The starting design is a 118-residue nanobody that sits against a DUF433 domain-containing protein from Cyanophyceae. All structures and binding changes here come from computer prediction, with nothing measured in the lab.

Target sequence: MAWSLPQLRDSVLGDRPVITGTRVSVQRVAAWYKMGLNAEAIVERMGNLNLAQVYAALTYYHANRAEIEGYLSN

Starting nanobody: EVQLVESGGGLVQPGGSLRLSCAASDYISSIHAMGWYRQAPGKGREFVAAIKSSGNTHYADSVKGRFTISRDNSKNTVYLQMNSLRAEDTAVYYCAAVRGRRIITFYWGQGTQVTVSS

Computed backbone of the complex, before any changes:
């Protein structure tokens, strides 16, 4: 259970959605969610996000599942 | 800043229906996505349904076939039609909005109580 955050390179994220005020992409949060973590657990795991920021990413993900899952499949 | 005001909650018997409304303080056509979460006593908030400005929708598995999310741009309102309600649907229902595409910002409503009880 000890590997790092998703393997995506931030420099390749250009036009991909990020949470305002952070460098954290929606897909990074979505990766934890798809592993089974709820929003509260994601806050604990990430350490640098608050609950509102996590819900921002999750709401975008739920509304745009195909887009975000496409980013994650690579 | 977007303000969201929910209404339409209430007490209903199992098998019944309710329609929730979420009025937004800005044009909903300019908001990327809106949706609903719910929070039962002692639990975290769980996703219910979302609708994009484009009209595309997504539902949690637990509500598919029973709940329908829709929007009316002329009233700046998103609706959640809840049919075939069950006791486990009892929760505070929160409207949520996400603005932006590249950099996203998030807003909650105040919540409206839905109670399904005999």
């Amino acid at each position: 259970m000890a590997w790092s955050l998703p393997q995506l390179r931030d420099s390749v994220l250009g036009d991909r959605p990020v949470i305002t005020g952070t460098r954290v992409s929606v897909q990074r949060v979505a990766a934890w969610y798809k592993m089974g973590l709820n929003a509260e657990a994601i806050v604990e795991r990430m350490g640098n996000l608050n609950l509102a920021q996590v819900y921002a990413a999750l709401t975008y993900y739920h509304a745009n599942r195909a887009e975000i899952e496409g980013y994650l499949s690579n | 800043e977007v303000q969201l005001v929910e209404s339409g909650g209430g007490l209903v018997q199992p098998g019944g229906s309710l329609r929730l409304s979420c009025a937004a303080s800005d044009y909903i056509s300019s908001i990327h996505a809106m949706g609903w979460y719910r929070q039962a006593p002692g639990k975290g908030r769980e996703f219910v349904a979302a609708i994009k400005s484009s009209g595309n929708t997504h539902y949690a598995d637990s509500v598919k076939g029973r709940f329908t999310i829709s929007r009316d741009n002329s009233k700046n309102t998103v609706y959640l039609q809840m049919n075939s309600l069950r006791a486990e649907d009892t929760a505070v229902y929160y409207c949520a909005a996400v603005r932006g595409r590249r950099i996203i910002t998030f807003y909650w409503g105040q919540g409206t109580q839905v109670t399904v009880s005999s």

Residues are numbered sequentially along each chain, without an antibody numbering scheme. The nanobody covers the target's largely helical stretch from Y55 to R65. Its framework residues Y37, R45, F47 and W108 meet target Y55, T59 and H62, while CDR1 and CDR2 reach A63, N64 and R65. CDR3 lies over target Y55, A56, T59 and Y60 and pairs its backbone with V18 and T20. Mutations always refer to the nanobody, and each set is made on the best design so far.

Which binds more strongly, the starting design or a variant with A50S, G100D and R102F? The starting design, by a wide predicted margin. In CDR2, A50 rests on target A63. In CDR3, G100 grazes target Y60, and R102 lies against G14 and D15, hydrogen-bonding to the G14 backbone. The variant has no reliable placement. Losing a positive charge near an aspartate could matter, as could crowding at the glycine, but the effects cannot be separated.

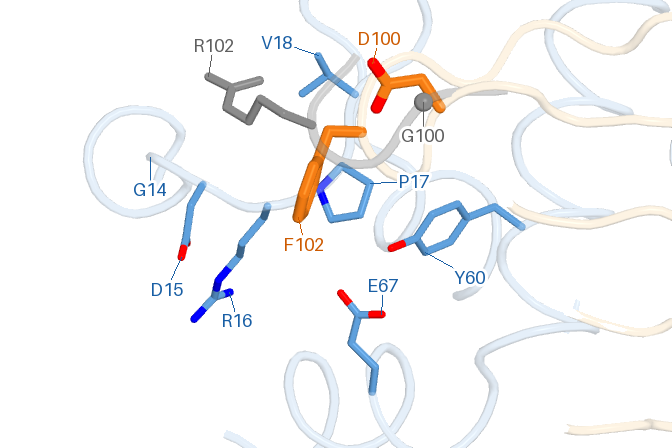
R102F and G100D are laid onto the earlier pose near target G14, D15 and Y60, with old side chains gray, new ones orange and target residues blue. These views use one predicted model apiece and draw its polar contacts as dashes; the text goes by what most predictions agree on, which may be fewer bonds.

What do R101A, R102G and T105A in CDR3 do to binding? Predicted strength falls sharply. R101 hydrogen-bonds to target Y60 and forms a salt bridge with E67, while T105 touches T20. Trimming these along with R102 removes both charge and contact surface, which may be why the model finds no convincing pose.

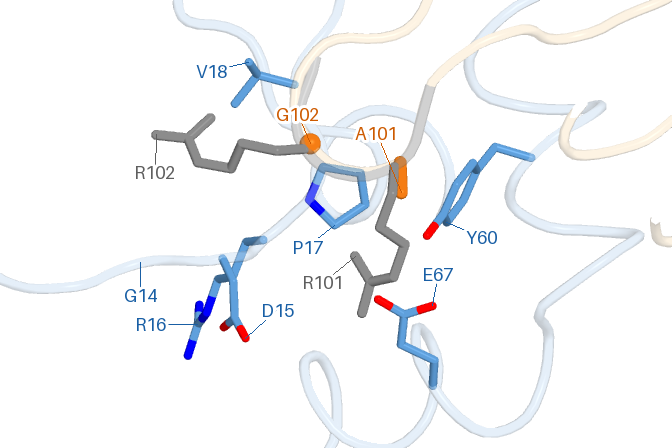
R102G and R101A are shown with target G14, D15, Y60 and E67.

Is it true that a variant with K52R and T105N binds about as well as the starting design? No, it is predicted to bind better and becomes the best design so far. In CDR2, arginine keeps lysine's contact with target A63 and its hydrogen bond to N64. In CDR3, asparagine touches target T20 as threonine did. Arginine offers more hydrogen-bonding geometries, but these similar contacts do not reveal which mutation helps.

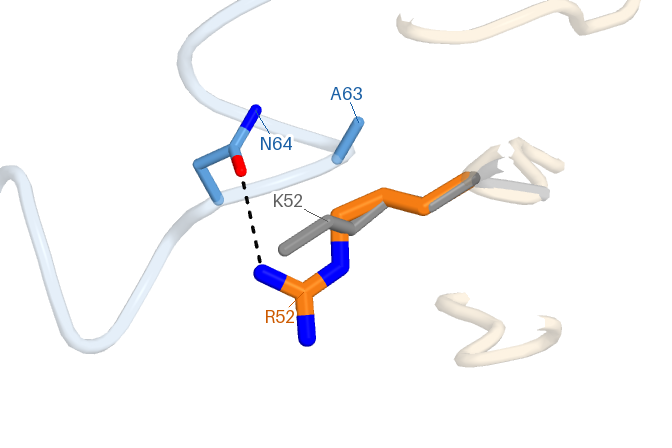
K52R is shown beside target A63 and N64.

How does I103L rank against the best design so far? They look equivalent in the prediction, so I103 stays. This CDR3 side chain moves from target T20 to V18. Nanobody R101 gains a hydrogen bond to target Y60, and I104 and N105 gain them to T20, while H58 loses its packing against target R65. Exchanging similar hydrophobic residues here seems to rearrange contacts without net benefit.

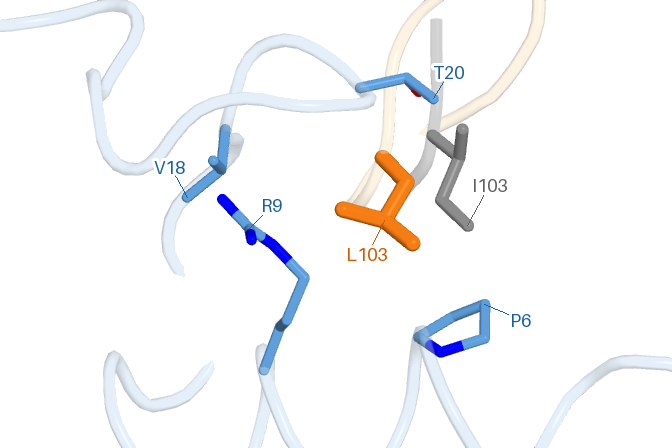
I103L is shown near target V18 and T20.

What is the impact of H32I? Computed binding strength drops steeply. H32, in CDR1, leans on target Y60 and N64 and hydrogen-bonds to N64. Isoleucine has neither a flat ring nor a side chain that can make this bond, and the variant cannot be placed with confidence. This single mutation suggests that the site needs histidine's shape, its polarity or both.

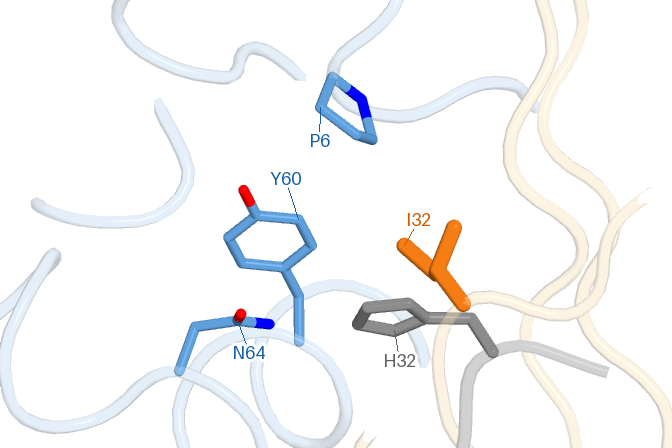
H32I is shown with target Y60 and N64.

Does a variant with R52I, R102Q and I103P match the best design so far? No, it is predicted to bind far worse, with no dependable pose. Isoleucine cannot supply R52's hydrogen bond to target N64, and glutamine cannot keep the salt bridge R102 now makes with D15. Proline replaces a side chain touching target T20 and constrains CDR3 where it pairs with the target backbone. Any of these could contribute.

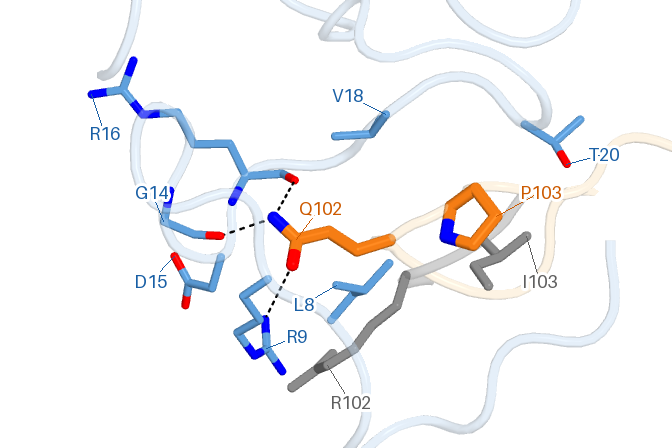
R102Q and I103P are shown near target D15, V18 and T20.

Which is stronger, the best design so far or a variant with I103F, N105K and F106W in CDR3? The prediction heavily favors the existing design. I103 and N105 touch target T20, and F106 sits on Y55, A56 and T59. All the replacements are larger, so crowding is plausible, though the variant's pose is too uncertain to show it.

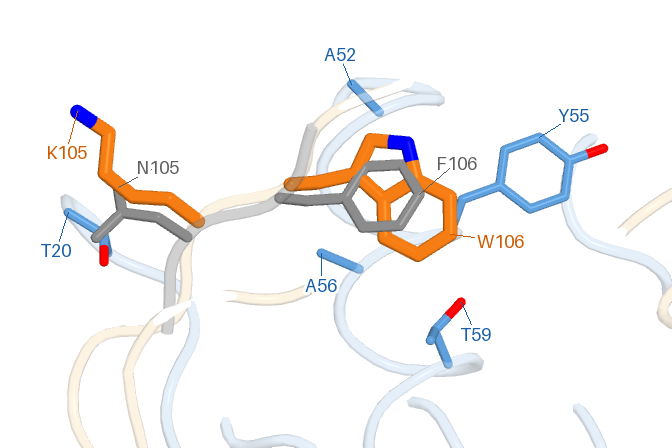
F106W and N105K are shown with target T20, Y55, A56 and T59.

How do H32F and A50Y affect binding? It is expected to weaken greatly, and no trustworthy pose emerges. Phenylalanine keeps a ring at position 32 but gives up the hydrogen bond to target N64. Tyrosine adds considerable bulk where A50 meets target A63. The result fits a need for polarity at 32, although a clash at 50 could also explain it.

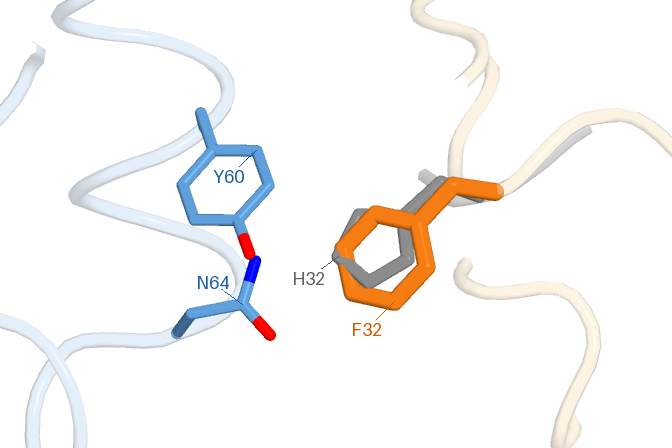
H32F is shown beside target Y60 and N64.

True or false: V98L leaves binding about the same? False; the variant is predicted to bind better and is carried forward. Like valine, leucine at this CDR3 position contacts target T59 and Y60, and its longer reach may fill the space more fully. The pose also shifts. Nanobody R102 and I104 lose their backbone bonds to target V18, and I103 moves from T20 to Q7. Nanobody Y107 and W108 pick up target A2 and W3, so the gain may reflect the wider rearrangement.

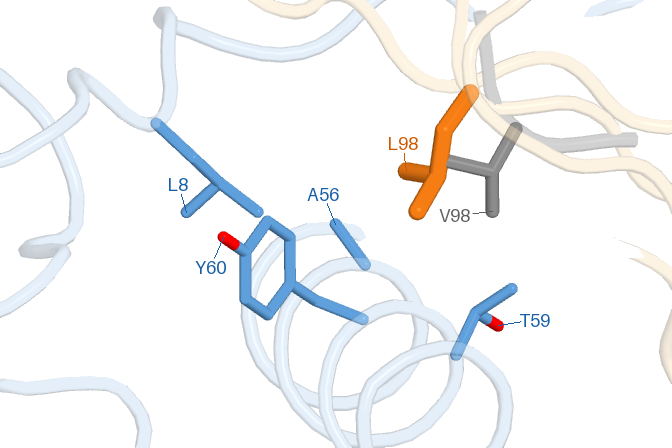
V98L is shown with target A56, T59 and Y60.

Where does S54N rank beside the best design so far? Their predicted binding is about equal, and S54 is retained. Neither serine nor asparagine at this CDR2 position makes steady contact with the target. The contacts of nanobody Y107 and W108 with target A2 and W3 disappear, which suggests they contribute little.

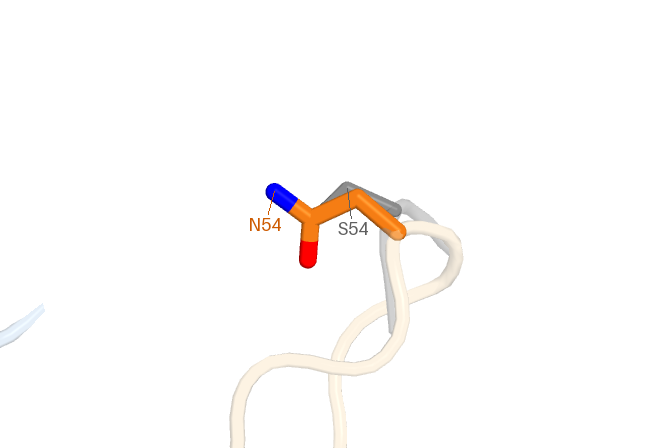
S54N is shown with no target residue close enough to draw.

What happens to binding with L98F and F106L in CDR3? The model predicts a large decrease and cannot settle on a pose. L98 covers target T59 and Y60, next to F106 on Y55, A56 and T59. Swapping them preserves the overall hydrophobic content, so this surface appears to care where each shape sits.

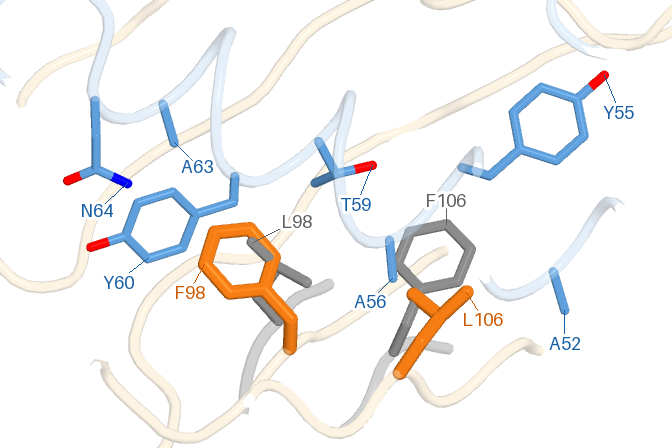
F106L and L98F are shown with target Y55, A56, T59 and Y60.

Do the F106E variant and the best design so far bind about equally? No, the variant is computed to be far weaker, and its placement is unreliable. Besides covering target Y55, A56 and T59, F106 now shares a backbone hydrogen bond with S4. Glutamate removes the ring and brings a charge to a largely nonpolar patch, where shedding water would probably be costly.

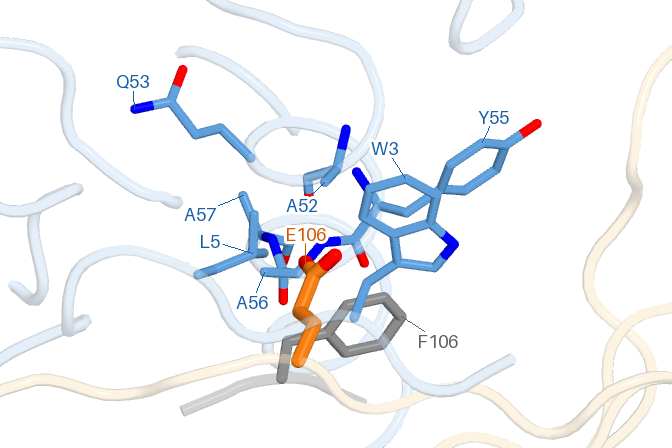
F106E is laid onto the earlier pose near target A52, Y55 and A56.

Which binds more strongly, the I104S variant or the best design so far? The existing design is predicted to be stronger. I104, in CDR3, contacts target L8 and Y60 and pairs its backbone with L8. Serine touches T20 instead, in a shifted pose. Nanobody I103 leaves target Q7 for I19, V26 and A56, and L98 loses target T59. A small polar side chain seems unable to hold the loop against Y60.

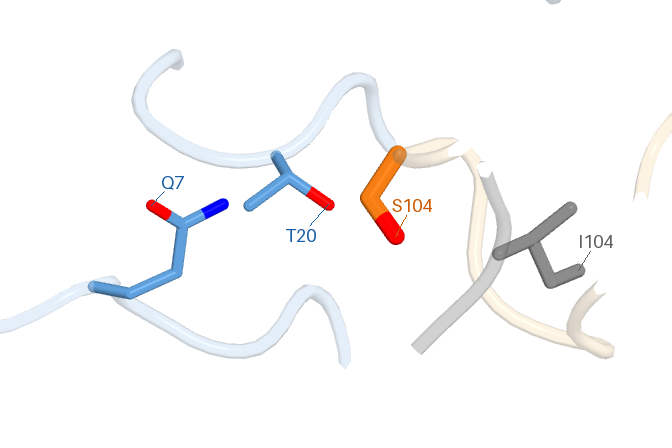
I104S is shown near target Q7 and T20, with the old binder laid onto the new pose.

What effect do I31F, I103L and I104M have? Predicted binding strength increases, making this the best design so far. Position 31 in CDR1 has no steady target contact before or after. L103 keeps the contact with target Q7, and flexible, hydrophobic M104 stays on Y60 but loses the contacts with L8. Nanobody Y107 and W108 also release target A2 and W3. These contacts do not explain the gain, and no single mutation can take the credit.

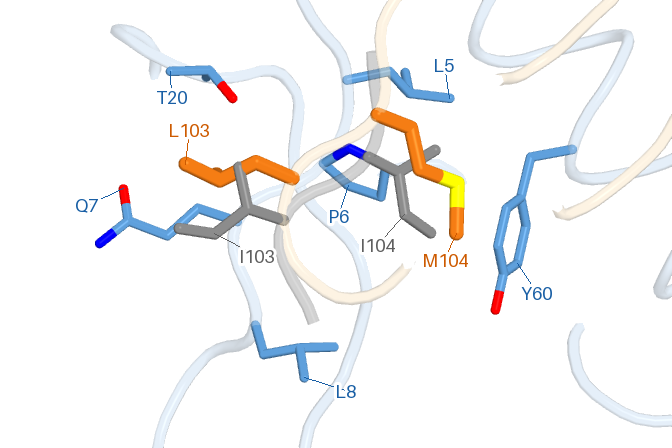
I104M and I103L are shown with target Q7, L8 and Y60.

Is a variant with R52N, M104W and N105F on a par with the best design so far? No, it is predicted to bind worse. Asparagine at 52 preserves the hydrogen bonds to target N64 and the A63 backbone. W104 reaches target P17 as well as Y60, while position 105 stays out of steady contact. However, nanobody H32 loses its packing on target N64, and L103 leaves Q7. Added bulk may be unsettling nearby contacts.

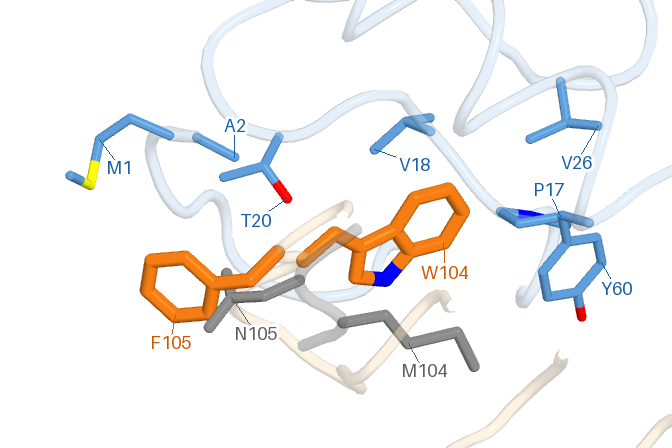
M104W and N105F are shown near target P17, T20 and Y60.

How does a variant with R52L and M104L compare with the best design so far? It looks far weaker in the prediction, with no credible pose. Leucine at 52 cannot make arginine's side-chain hydrogen bonds around target A63 and N64. At 104, it puts a branched side chain where methionine meets target Y60. Lost polarity is a plausible cause, but either mutation may be responsible.

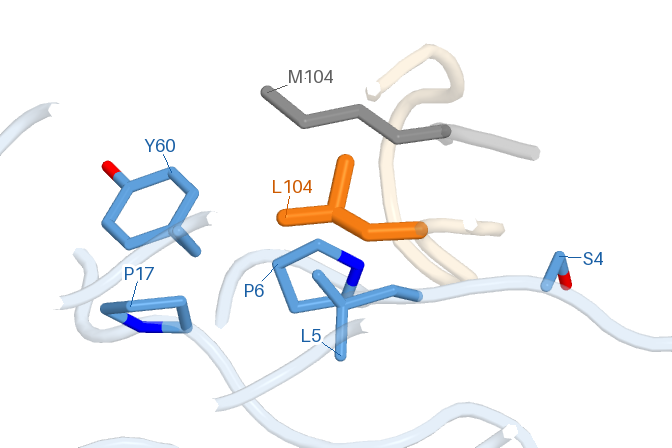
M104L is laid onto the earlier pose near target P17 and Y60.

How is binding affected by R52M, L103M and F106W? Its predicted strength falls a long way, and the pose is unresolved. Methionine at 52 is long like arginine but has no side-chain donor for target A63 or N64. The other mutations alter the side chain on target Q7 and enlarge the ring over Y55, A56 and T59. Their separate costs are unknown.

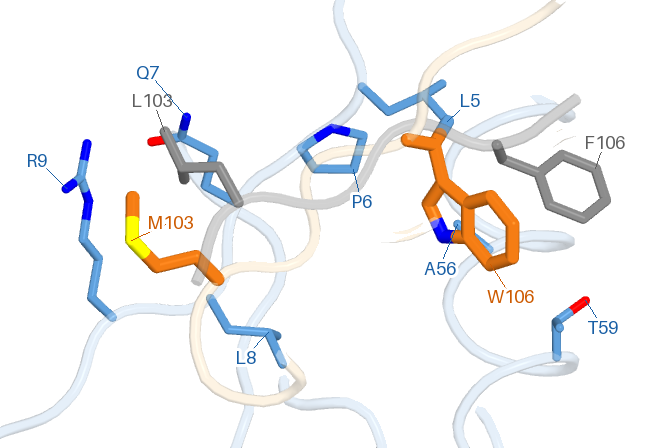
F106W and L103M are shown with target Q7, A56 and T59.

True or false: H58Y, L98I and N105D together make little difference? False; predicted binding is far worse. In CDR2, H58 touches target H62 and hydrogen-bonds to R65, whereas tyrosine keeps H62 but bonds to the A63 backbone. I98 still meets target T59 and Y60, and D105 makes no steady contact. The pose shifts, bringing nanobody R101 to target D15, P17 and Y60. Meanwhile A50 loses target A63, R52 loses its bond to that residue, and L103 loses Q7. The new contacts apparently fail to compensate.

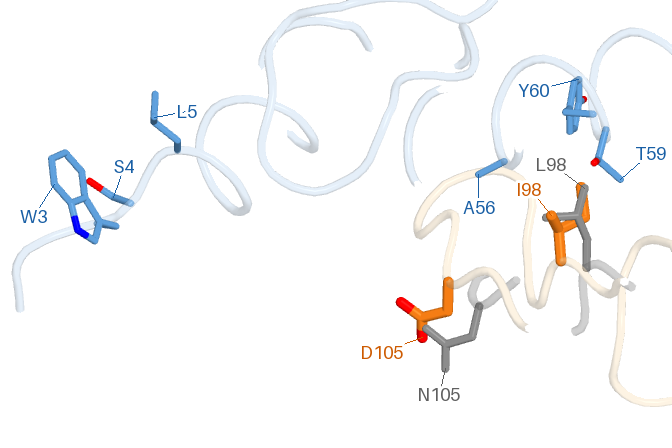
L98I and N105D are shown near target S4, T59 and Y60.

Which is stronger, a variant with A33T, L103T and F106E or the best design so far? The existing design is predicted to bind far more strongly. Threonine enlarges CDR1's A33, which only brushes target A63, and shortens the side chain on target Q7. Glutamate again replaces the ring over target Y55, A56 and T59. The variant has no reliable pose, as with F106E alone earlier, so that mutation may be enough to explain the loss.

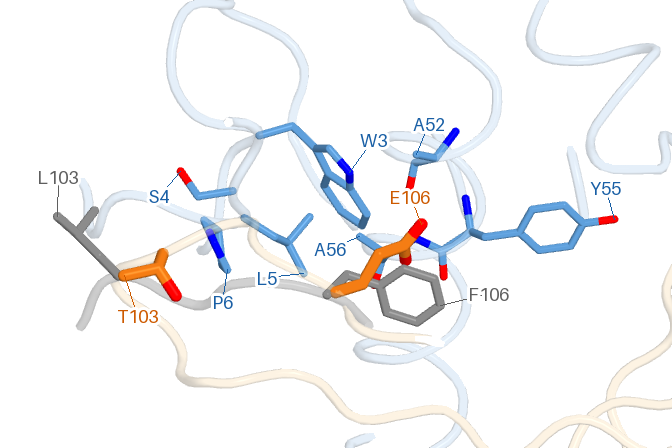
F106E and L103T are laid onto the earlier pose near target P6, Y55 and A56.

The best design overall carries I31F, K52R, V98L, I103L, I104M and T105N. It is predicted to bind far better than the start, with a confidently modelled interface.

Final nanobody: EVQLVESGGGLVQPGGSLRLSCAASDYISSFHAMGWYRQAPGKGREFVAAIRSSGNTHYADSVKGRFTISRDNSKNTVYLQMNSLRAEDTAVYYCAALRGRRLMNFYWGQGTQVTVSS

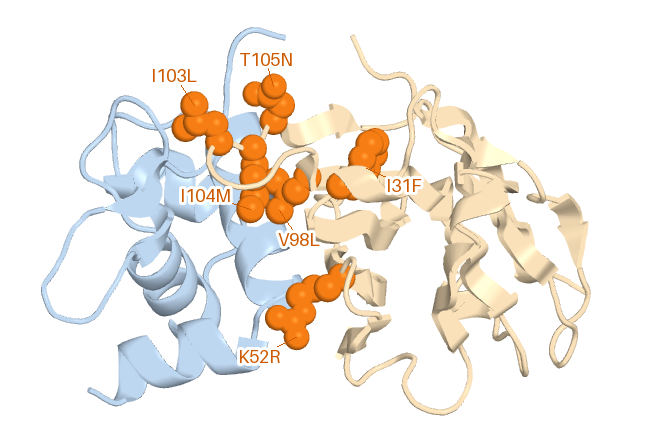
The final complex shows the target in pale blue and the nanobody in pale orange, with mutated side chains as orange spheres.

The predictions favor hydrophobic cover for target Y55, A56, T59 and Y60. That means phenylalanine at nanobody position 106, leucine at 98, and a sizeable nonpolar residue such as methionine or isoleucine at 104. Framework Y37, R45, F47 and W108 support this face, though they were never varied, and leucine or isoleucine at 103 can meet target Q7.

Around target A63, N64 and R65, the predictions favor hydrogen-bonding side chains: nanobody H32, R52 and H58, with a small A50 beside them. Single mutations support the choices at 32, 98 and 106 and the need for hydrophobic bulk at 104, while those at 50, 52 and 58 rest on combined changes. The predictions argue against nonpolar replacements at 32 or 52, a negative charge at 106, a small polar residue at 104, and adding several bulky side chains to CDR3 at once.